Designing a nanobody against a KTSC domain-containing protein

On this KTSC domain-containing protein from a Saprospiraceae bacterium, the nanobody covers a helical stretch near the C terminus, along with neighboring strand and loop residues. The surface mixes hydrophobic side chains with charged and polar ones. Every structure and every effect on binding described here is predicted by computer, not measured.

Target sequence: MRHIGNIPHKNLVINVFKNDNKYILKVEIGPFEQVYKFLESDKIKGFQDIENLVNLEFTDSAFAIFDKMNAEYKKLII

Starting nanobody: QVQLVESGGGLVQAGGSLRLSCAASGITYDNYEMAWYRQDPGKQRALVARIGISGIIEYDDSVKGRFTISRDNAKNTVHLQMNSLKPEDTAVYYCNADDLLTREDYWGQGTQVTVSS

Predicted structure:
Amino acid sequence: MRHIGNIPHKNLVINVFKNDNKYILKVEIGPFEQVYKFLESDKIKGFQDIENLVNLEFTDSAFAIFDKMNAEYKKLII
Amino acid sequence: QVQLVESGGGLVQAGGSLRLSCAASGITYDNYEMAWYRQDPGKQRALVARIGISGIIEYDDSVKGRFTISRDNAKNTVHLQMNSLKPEDTAVYYCNADDLLTREDYWGQGTQVTVSS
């Protein structure tokens, strides 16, 4: 797995990797991580195509998922 | 330093309403979860309501339909509207802030809510 870029964000750590014919988008905050894997295609050919997917709507949705992860995380610990 | 200050507690008759407020100061980031917990004597604090960074809300089953949590990001405050209060709602209520980035967890001093029959 090869690191191909970082997408700057105020509160999230967002990195893109390539592994064979897949682009891997990792989105992180604290102990939580979301991973999205995209097959190479006419629409997904490089870092810029992944960066274009990471818009405000996407990051808002990522936060909603992290809120739910945090709720479950708190149930697992005291 | 982060500080949380609760207000709005007091004595109220059953069936009445109270509005709790929590003002947060010293926070330089808007990305934290706010919650209200309650504590009965000799028991651990229990979740009453939470509102996440995204605005997702969760209530304890015992308060659904009666309590409403809301957040004012501009004032960095959180509120708990408590309607149709019952004697079993009597407890100390704590405001909580959870910074998902740092995992730092902040608590207010608590405010007493007492519901008389």

Numbering runs sequentially along each chain, not by an antibody scheme. Each variant is built on the current lead, at first the starting nanobody, and compared with it.

What happens with S to Y at position 54? This CDR2 serine sits against the target's F63 and A64 and hydrogen bonds to D67 through both backbone and side chain. The change is predicted to be harmful, and the variant cannot be placed reliably on the target. Tyrosine is probably too long to put its hydroxyl where serine's was.

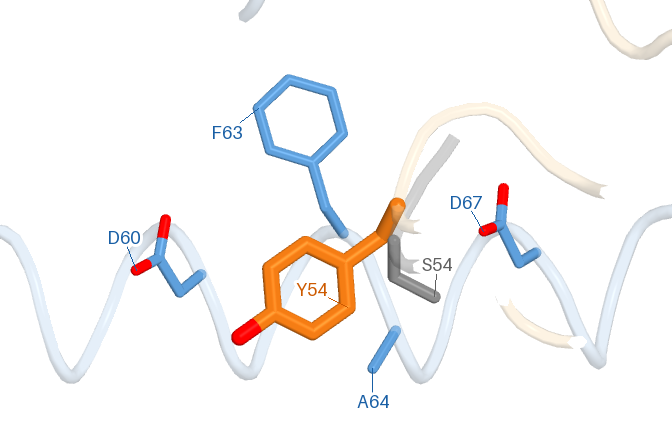
S to Y at position 54 near target D60, F63, A64 and D67, with the old side chain gray, the new one orange and target residues blue. Only one of the repeated predictions is pictured each time, with dashes for its possible hydrogen bonds; only those that persist from model to model count as bonds in the text.

How does D to E at position 30 fare with R to L at position 103? In CDR1, D30 has no steady target contact, while R103 in CDR3 lies against the target's P31 and Y73 and hydrogen bonds to N70. The pair is predicted to be harmful, and no dependable complex emerges. Leucine cannot make that hydrogen bond, but either change could be responsible.

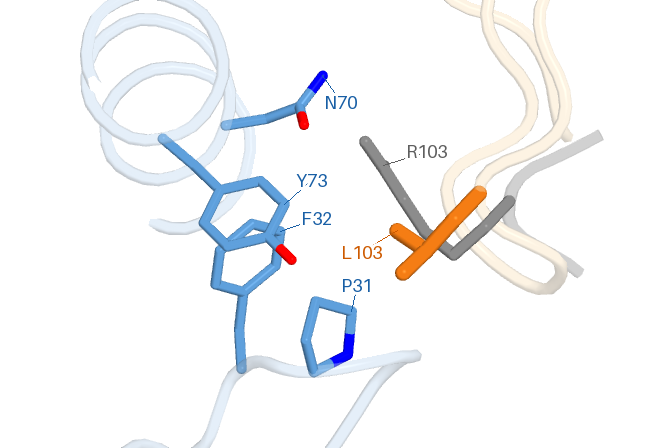
R to L at position 103, with target P31, F32, N70 and Y73.

What about R to A at position 50 with I to T at position 53? Both are in CDR2: R50 is near the target's like-charged K74, and I53 rests on F63, with a backbone hydrogen bond to D67. The predicted effect is harmful, leaving the binding mode uncertain. Any relief from charge repulsion may be outweighed by setting a smaller, polar residue against F63, though the two changes cannot be separated.

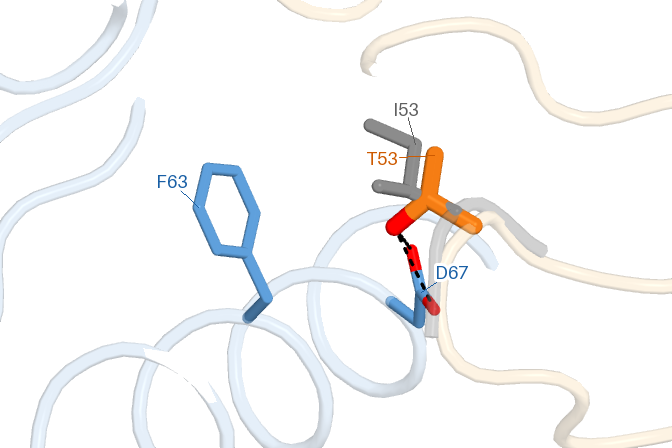
I to T at position 53, with target F63 and D67.

What follows from G to N at position 52? This CDR2 glycine only grazes the target's D67. Asparagine is predicted to be harmful, with no trustworthy placement of the nanobody. A side chain here may crowd the helix or bend the loop that presents the binder's I53 and S54.

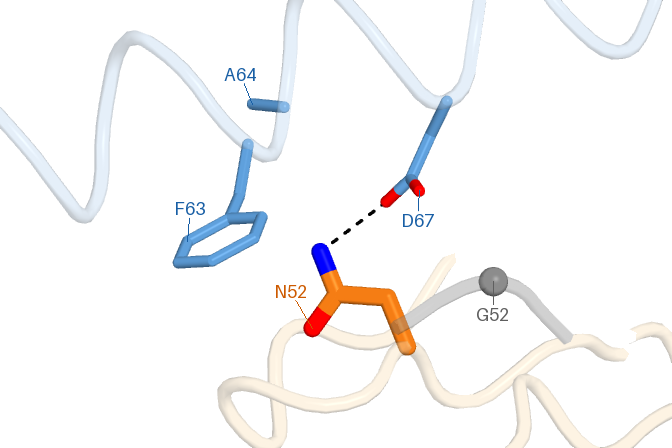
G to N at position 52, with target F63, A64 and D67.

And G to A at position 52 with G to D at position 55? Both CDR2 glycines lie at the edge of contact with the target's D67. Together the changes are predicted to be harmful, and the model settles on no clear arrangement. The loop may need glycine's backbone freedom, or the new aspartate may repel D67.

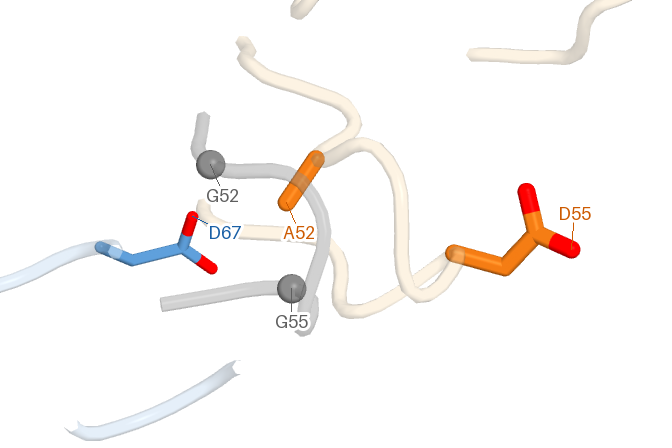
G to A at position 52 and G to D at position 55, with target D67.

What does Y to F at position 29 do? This CDR1 tyrosine makes no lasting contact with the target. The change is predicted to be harmless, performing about the same, and is not carried forward. Phenylalanine also stays clear of the target, so the missing hydroxyl seems to matter little.

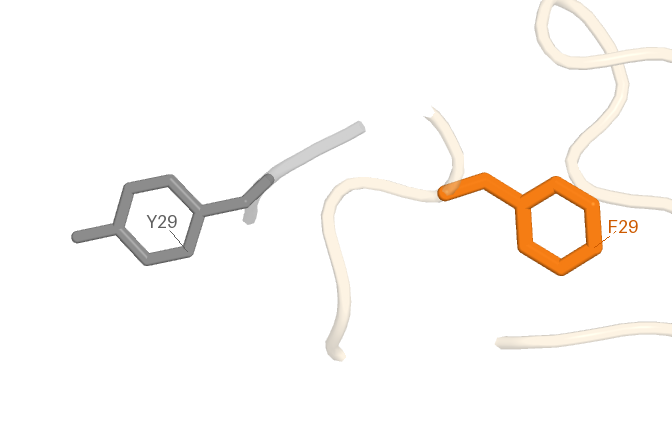
Y to F at position 29, with the old binder laid onto the new pose and no target residue close enough to draw.

How do D to W at position 98 and L to R at position 101 fare? In CDR3, D98 hydrogen bonds to the target's N70 and lies against K74, forming a salt bridge, while L101 just brushes I29 and G30. This pair is predicted to be helpful and becomes the current lead. W98 retains a hydrogen bond to N70 and covers K74 and I77, R101 leans on I29, and the binder's R103 loses its bond to N70. Tryptophan's broad ring may bury enough nonpolar surface to repay the lost salt bridge, although neither change is tested alone.

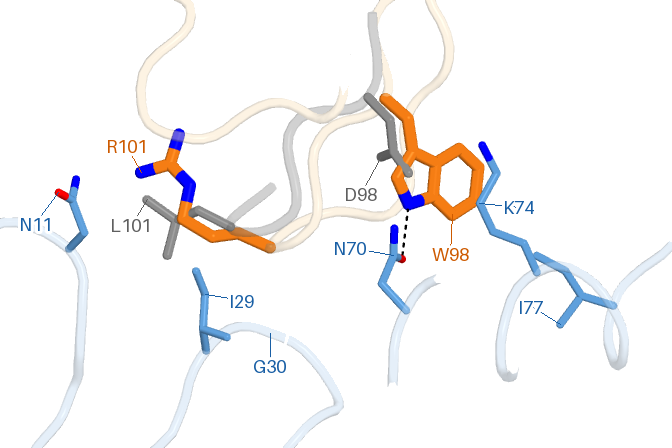
D to W at position 98 and L to R at position 101, with target N11, I29, G30, N70, K74 and I77.

What comes of E to M at position 33 with G to V at position 55? E33 in CDR1 forms a salt bridge with the target's K74, and G55 skims D67. The combination is predicted to be very harmful, yielding no credible complex. Methionine removes the remaining salt bridge to K74 and valine may strain CDR2, so either could explain the loss.

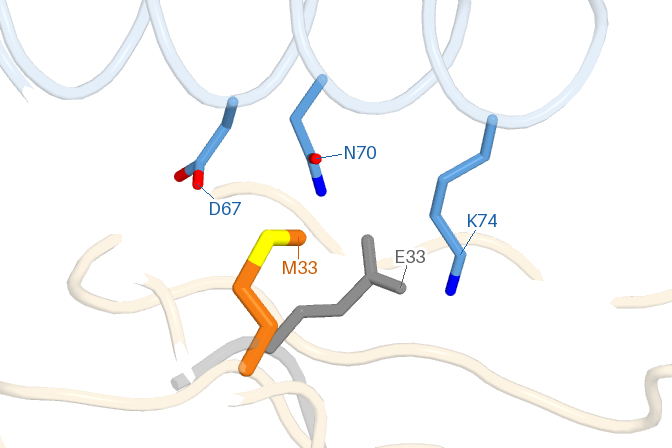
E to M at position 33, with the variant laid onto the earlier design's pose beside target D67, N70 and K74.

What about N to L at position 31? In the current lead, this CDR1 asparagine only lightly touches the target's N11 and I29. Leucine is predicted to be helpful, and the variant takes over as the current lead. L31 nestles against both residues, while the binder's R101 gives up its packing against I29. A nonpolar side chain probably suits the target's isoleucine better than an amide does.

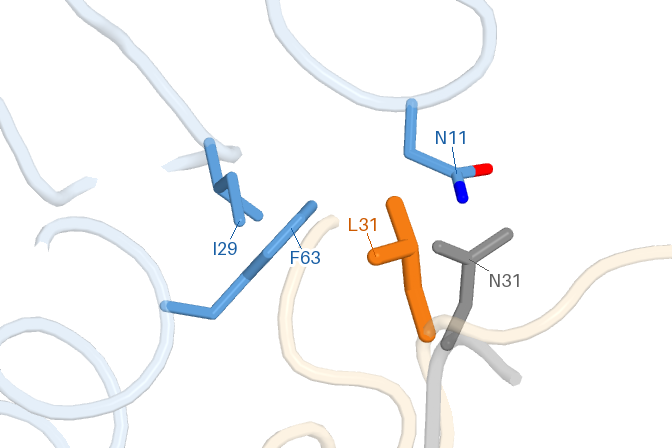
N to L at position 31, with target N11, I29 and F63.

How does S to A at position 54 combine with R to W at position 103? S54 still contacts the target's F63, A64 and D67, and R103 lies against P31 and Y73, now hydrogen bonding to the latter. The prediction is that this is very harmful, and the nanobody's position becomes unclear. Alanine lacks the hydroxyl that bonds to D67, a plausible cause, but tryptophan's bulk may also contribute.

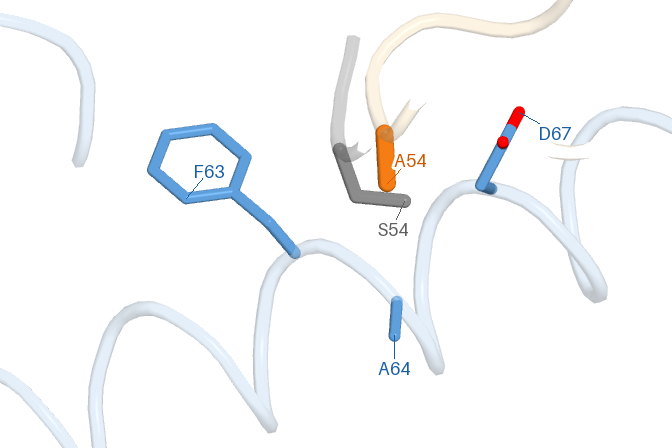
S to A at position 54, with target F63, A64 and D67.

What happens with S to P at position 54? The serine brings its two hydrogen bonds to the target's D67 and its fit against F63 and A64. Proline is predicted to be very harmful, with no reliable model of the complex. It has neither a hydroxyl nor a backbone NH, so it probably forfeits both bonds while constraining the loop.

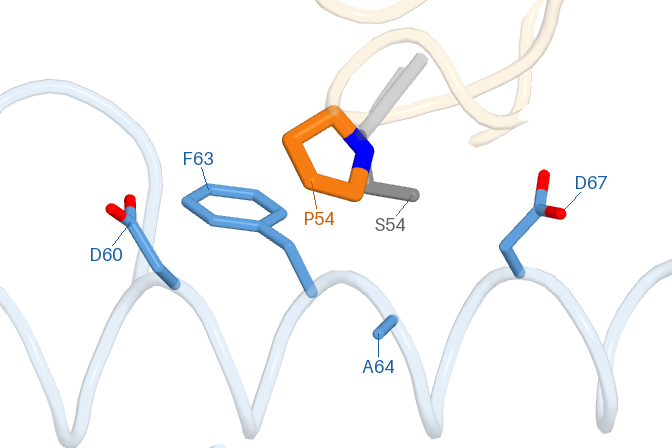
S to P at position 54, with target D60, F63, A64 and D67.

What is the effect of I to L at position 53? The isoleucine rests on the target's F63 and hydrogen bonds to D67 through the backbone. Though the two side chains are isomers, the change is predicted to be harmful. L53 keeps the backbone bond but loses F63. Elsewhere, the binder's W98 gains contact with Y73, and D30 loses a salt bridge that it makes with the target's K10 in the current lead. Isoleucine's branching close to the backbone seems to fit F63 better.

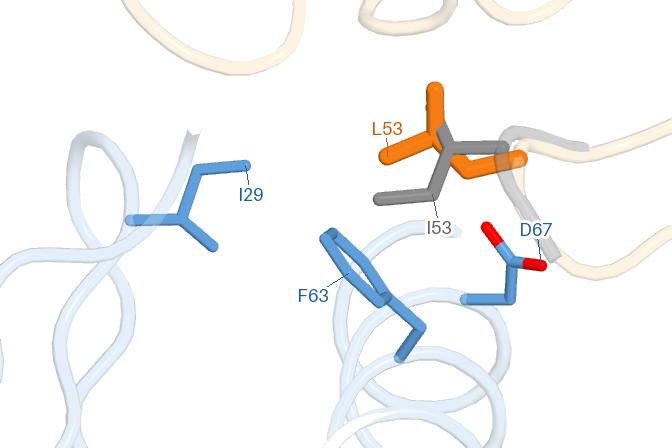
I to L at position 53, with target I29, F63 and D67.

What about D to N at position 30 with S to E at position 54? D30 pairs with the target's K10, and S54 meets F63 and A64 while bonding twice to D67. These changes are predicted to be very harmful. N30 has no stable partner. E54 keeps the packing and the backbone bond but loses the side-chain bond and sits near the target's negative D60, while the binder's I56 gains contact with D67. Lost polar interactions and added repulsion probably combine, in unknown shares.

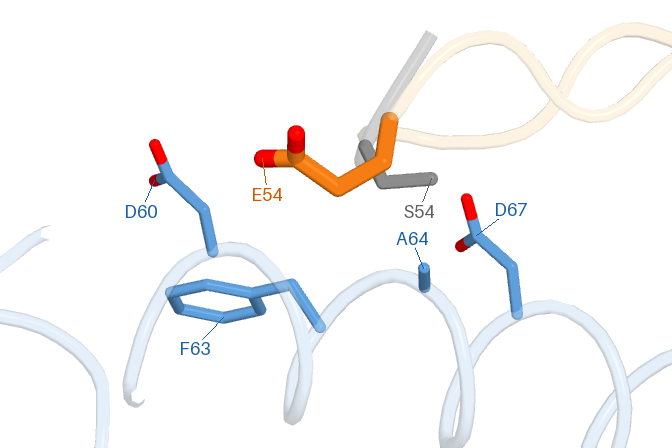
S to E at position 54, with target D60, F63, A64 and D67.

How does R to Y at position 101 fare? This CDR3 arginine now makes only glancing contact with the target's I29, G30 and P31. Tyrosine here is predicted to be very harmful. Y101 does settle against G30, so the contacts do not explain the result.

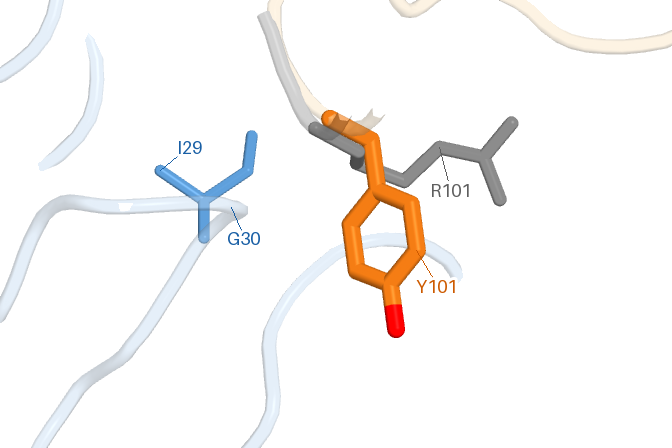
R to Y at position 101, with target I29 and G30.

What comes of Y to N at position 32 with R to L at position 103? Y32 in CDR1 has no steady target partner, and R103 lies against the target's P31 and Y73, hydrogen bonding to Y73. The pair is predicted to be helpful and is carried forward as the current lead. N32 likewise stays off the target, and L103 keeps both packing partners without the hydrogen bond. Nearby, the binder's L100 gains contact with F32, and R101 with G30, suggesting that CDR3 seats more closely. The same leucine appeared in a harmful pair earlier, so its effect may depend on context, or the accompanying changes may decide both outcomes.

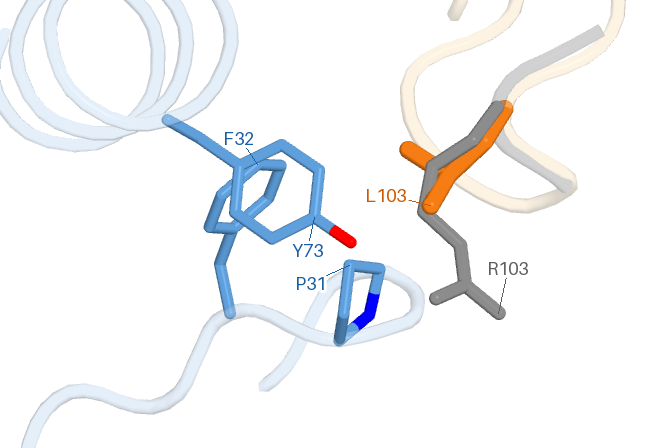
R to L at position 103, with target P31, F32 and Y73.

And G to I at position 52 with L to F at position 100? G52 grazes the target's D67, while L100 in CDR3 fits against F32 and N70. A very harmful effect is predicted, with no convincing placement on the target. Isoleucine may disturb CDR2, in keeping with the other variants at position 52, and phenylalanine may be too large for its site.

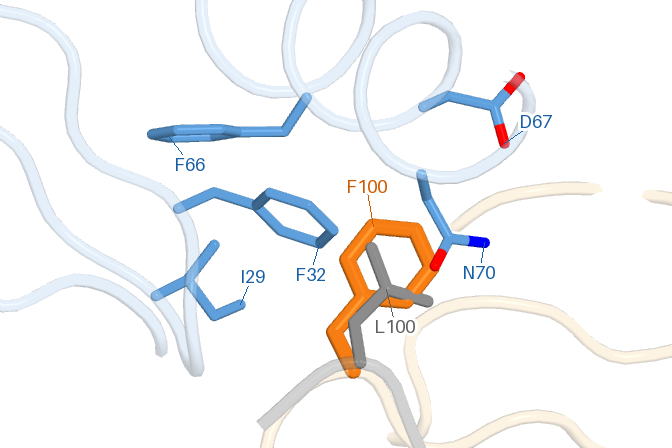
L to F at position 100, with target I29, F32, F66, D67 and N70.

The best design overall carries N to L at position 31, Y to N at position 32, D to W at position 98, L to R at position 101 and R to L at position 103. It is predicted to be far better than the starting nanobody, with moderate confidence in the modelled interface.

Final nanobody: QVQLVESGGGLVQAGGSLRLSCAASGITYDLNEMAWYRQDPGKQRALVARIGISGIIEYDDSVKGRFTISRDNAKNTVHLQMNSLKPEDTAVYYCNAWDLRTLEDYWGQGTQVTVSS

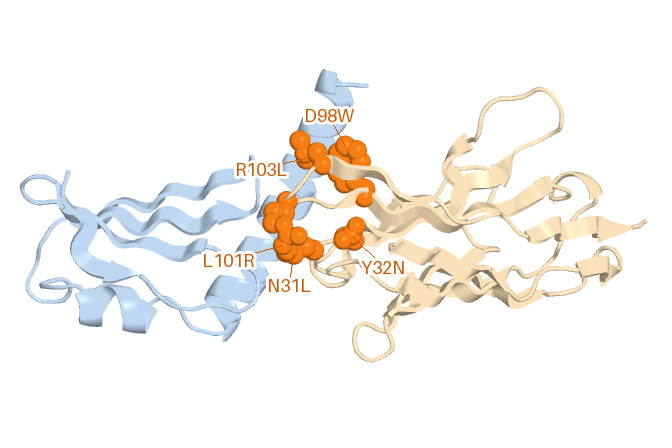
The whole final complex, with the target pale blue, the binder pale orange and side chains that differ from the start as orange spheres.

What does this target want from a binder? The predictions favor leaving CDR2 intact along the helix: I53 against the target's F63, a small hydroxyl-bearing S54 bonded to D67, I56 against A64 and K68, and glycines at positions 52 and 55. They also favor keeping the binder's acidic D30 and E33 opposite the target's K10 and K74, though these are changed only in pairs.

Around that core, the predictions favor nonpolar coverage. The clearest case is the binder's L31 against N11 and I29. Less individually certain are W98 over K74 and I77, L100 against F32, and L103 against P31 and Y73. They argue against bulk, proline or negative charge at position 54, side chains at position 52, leucine at position 53, and tyrosine in place of arginine at position 101.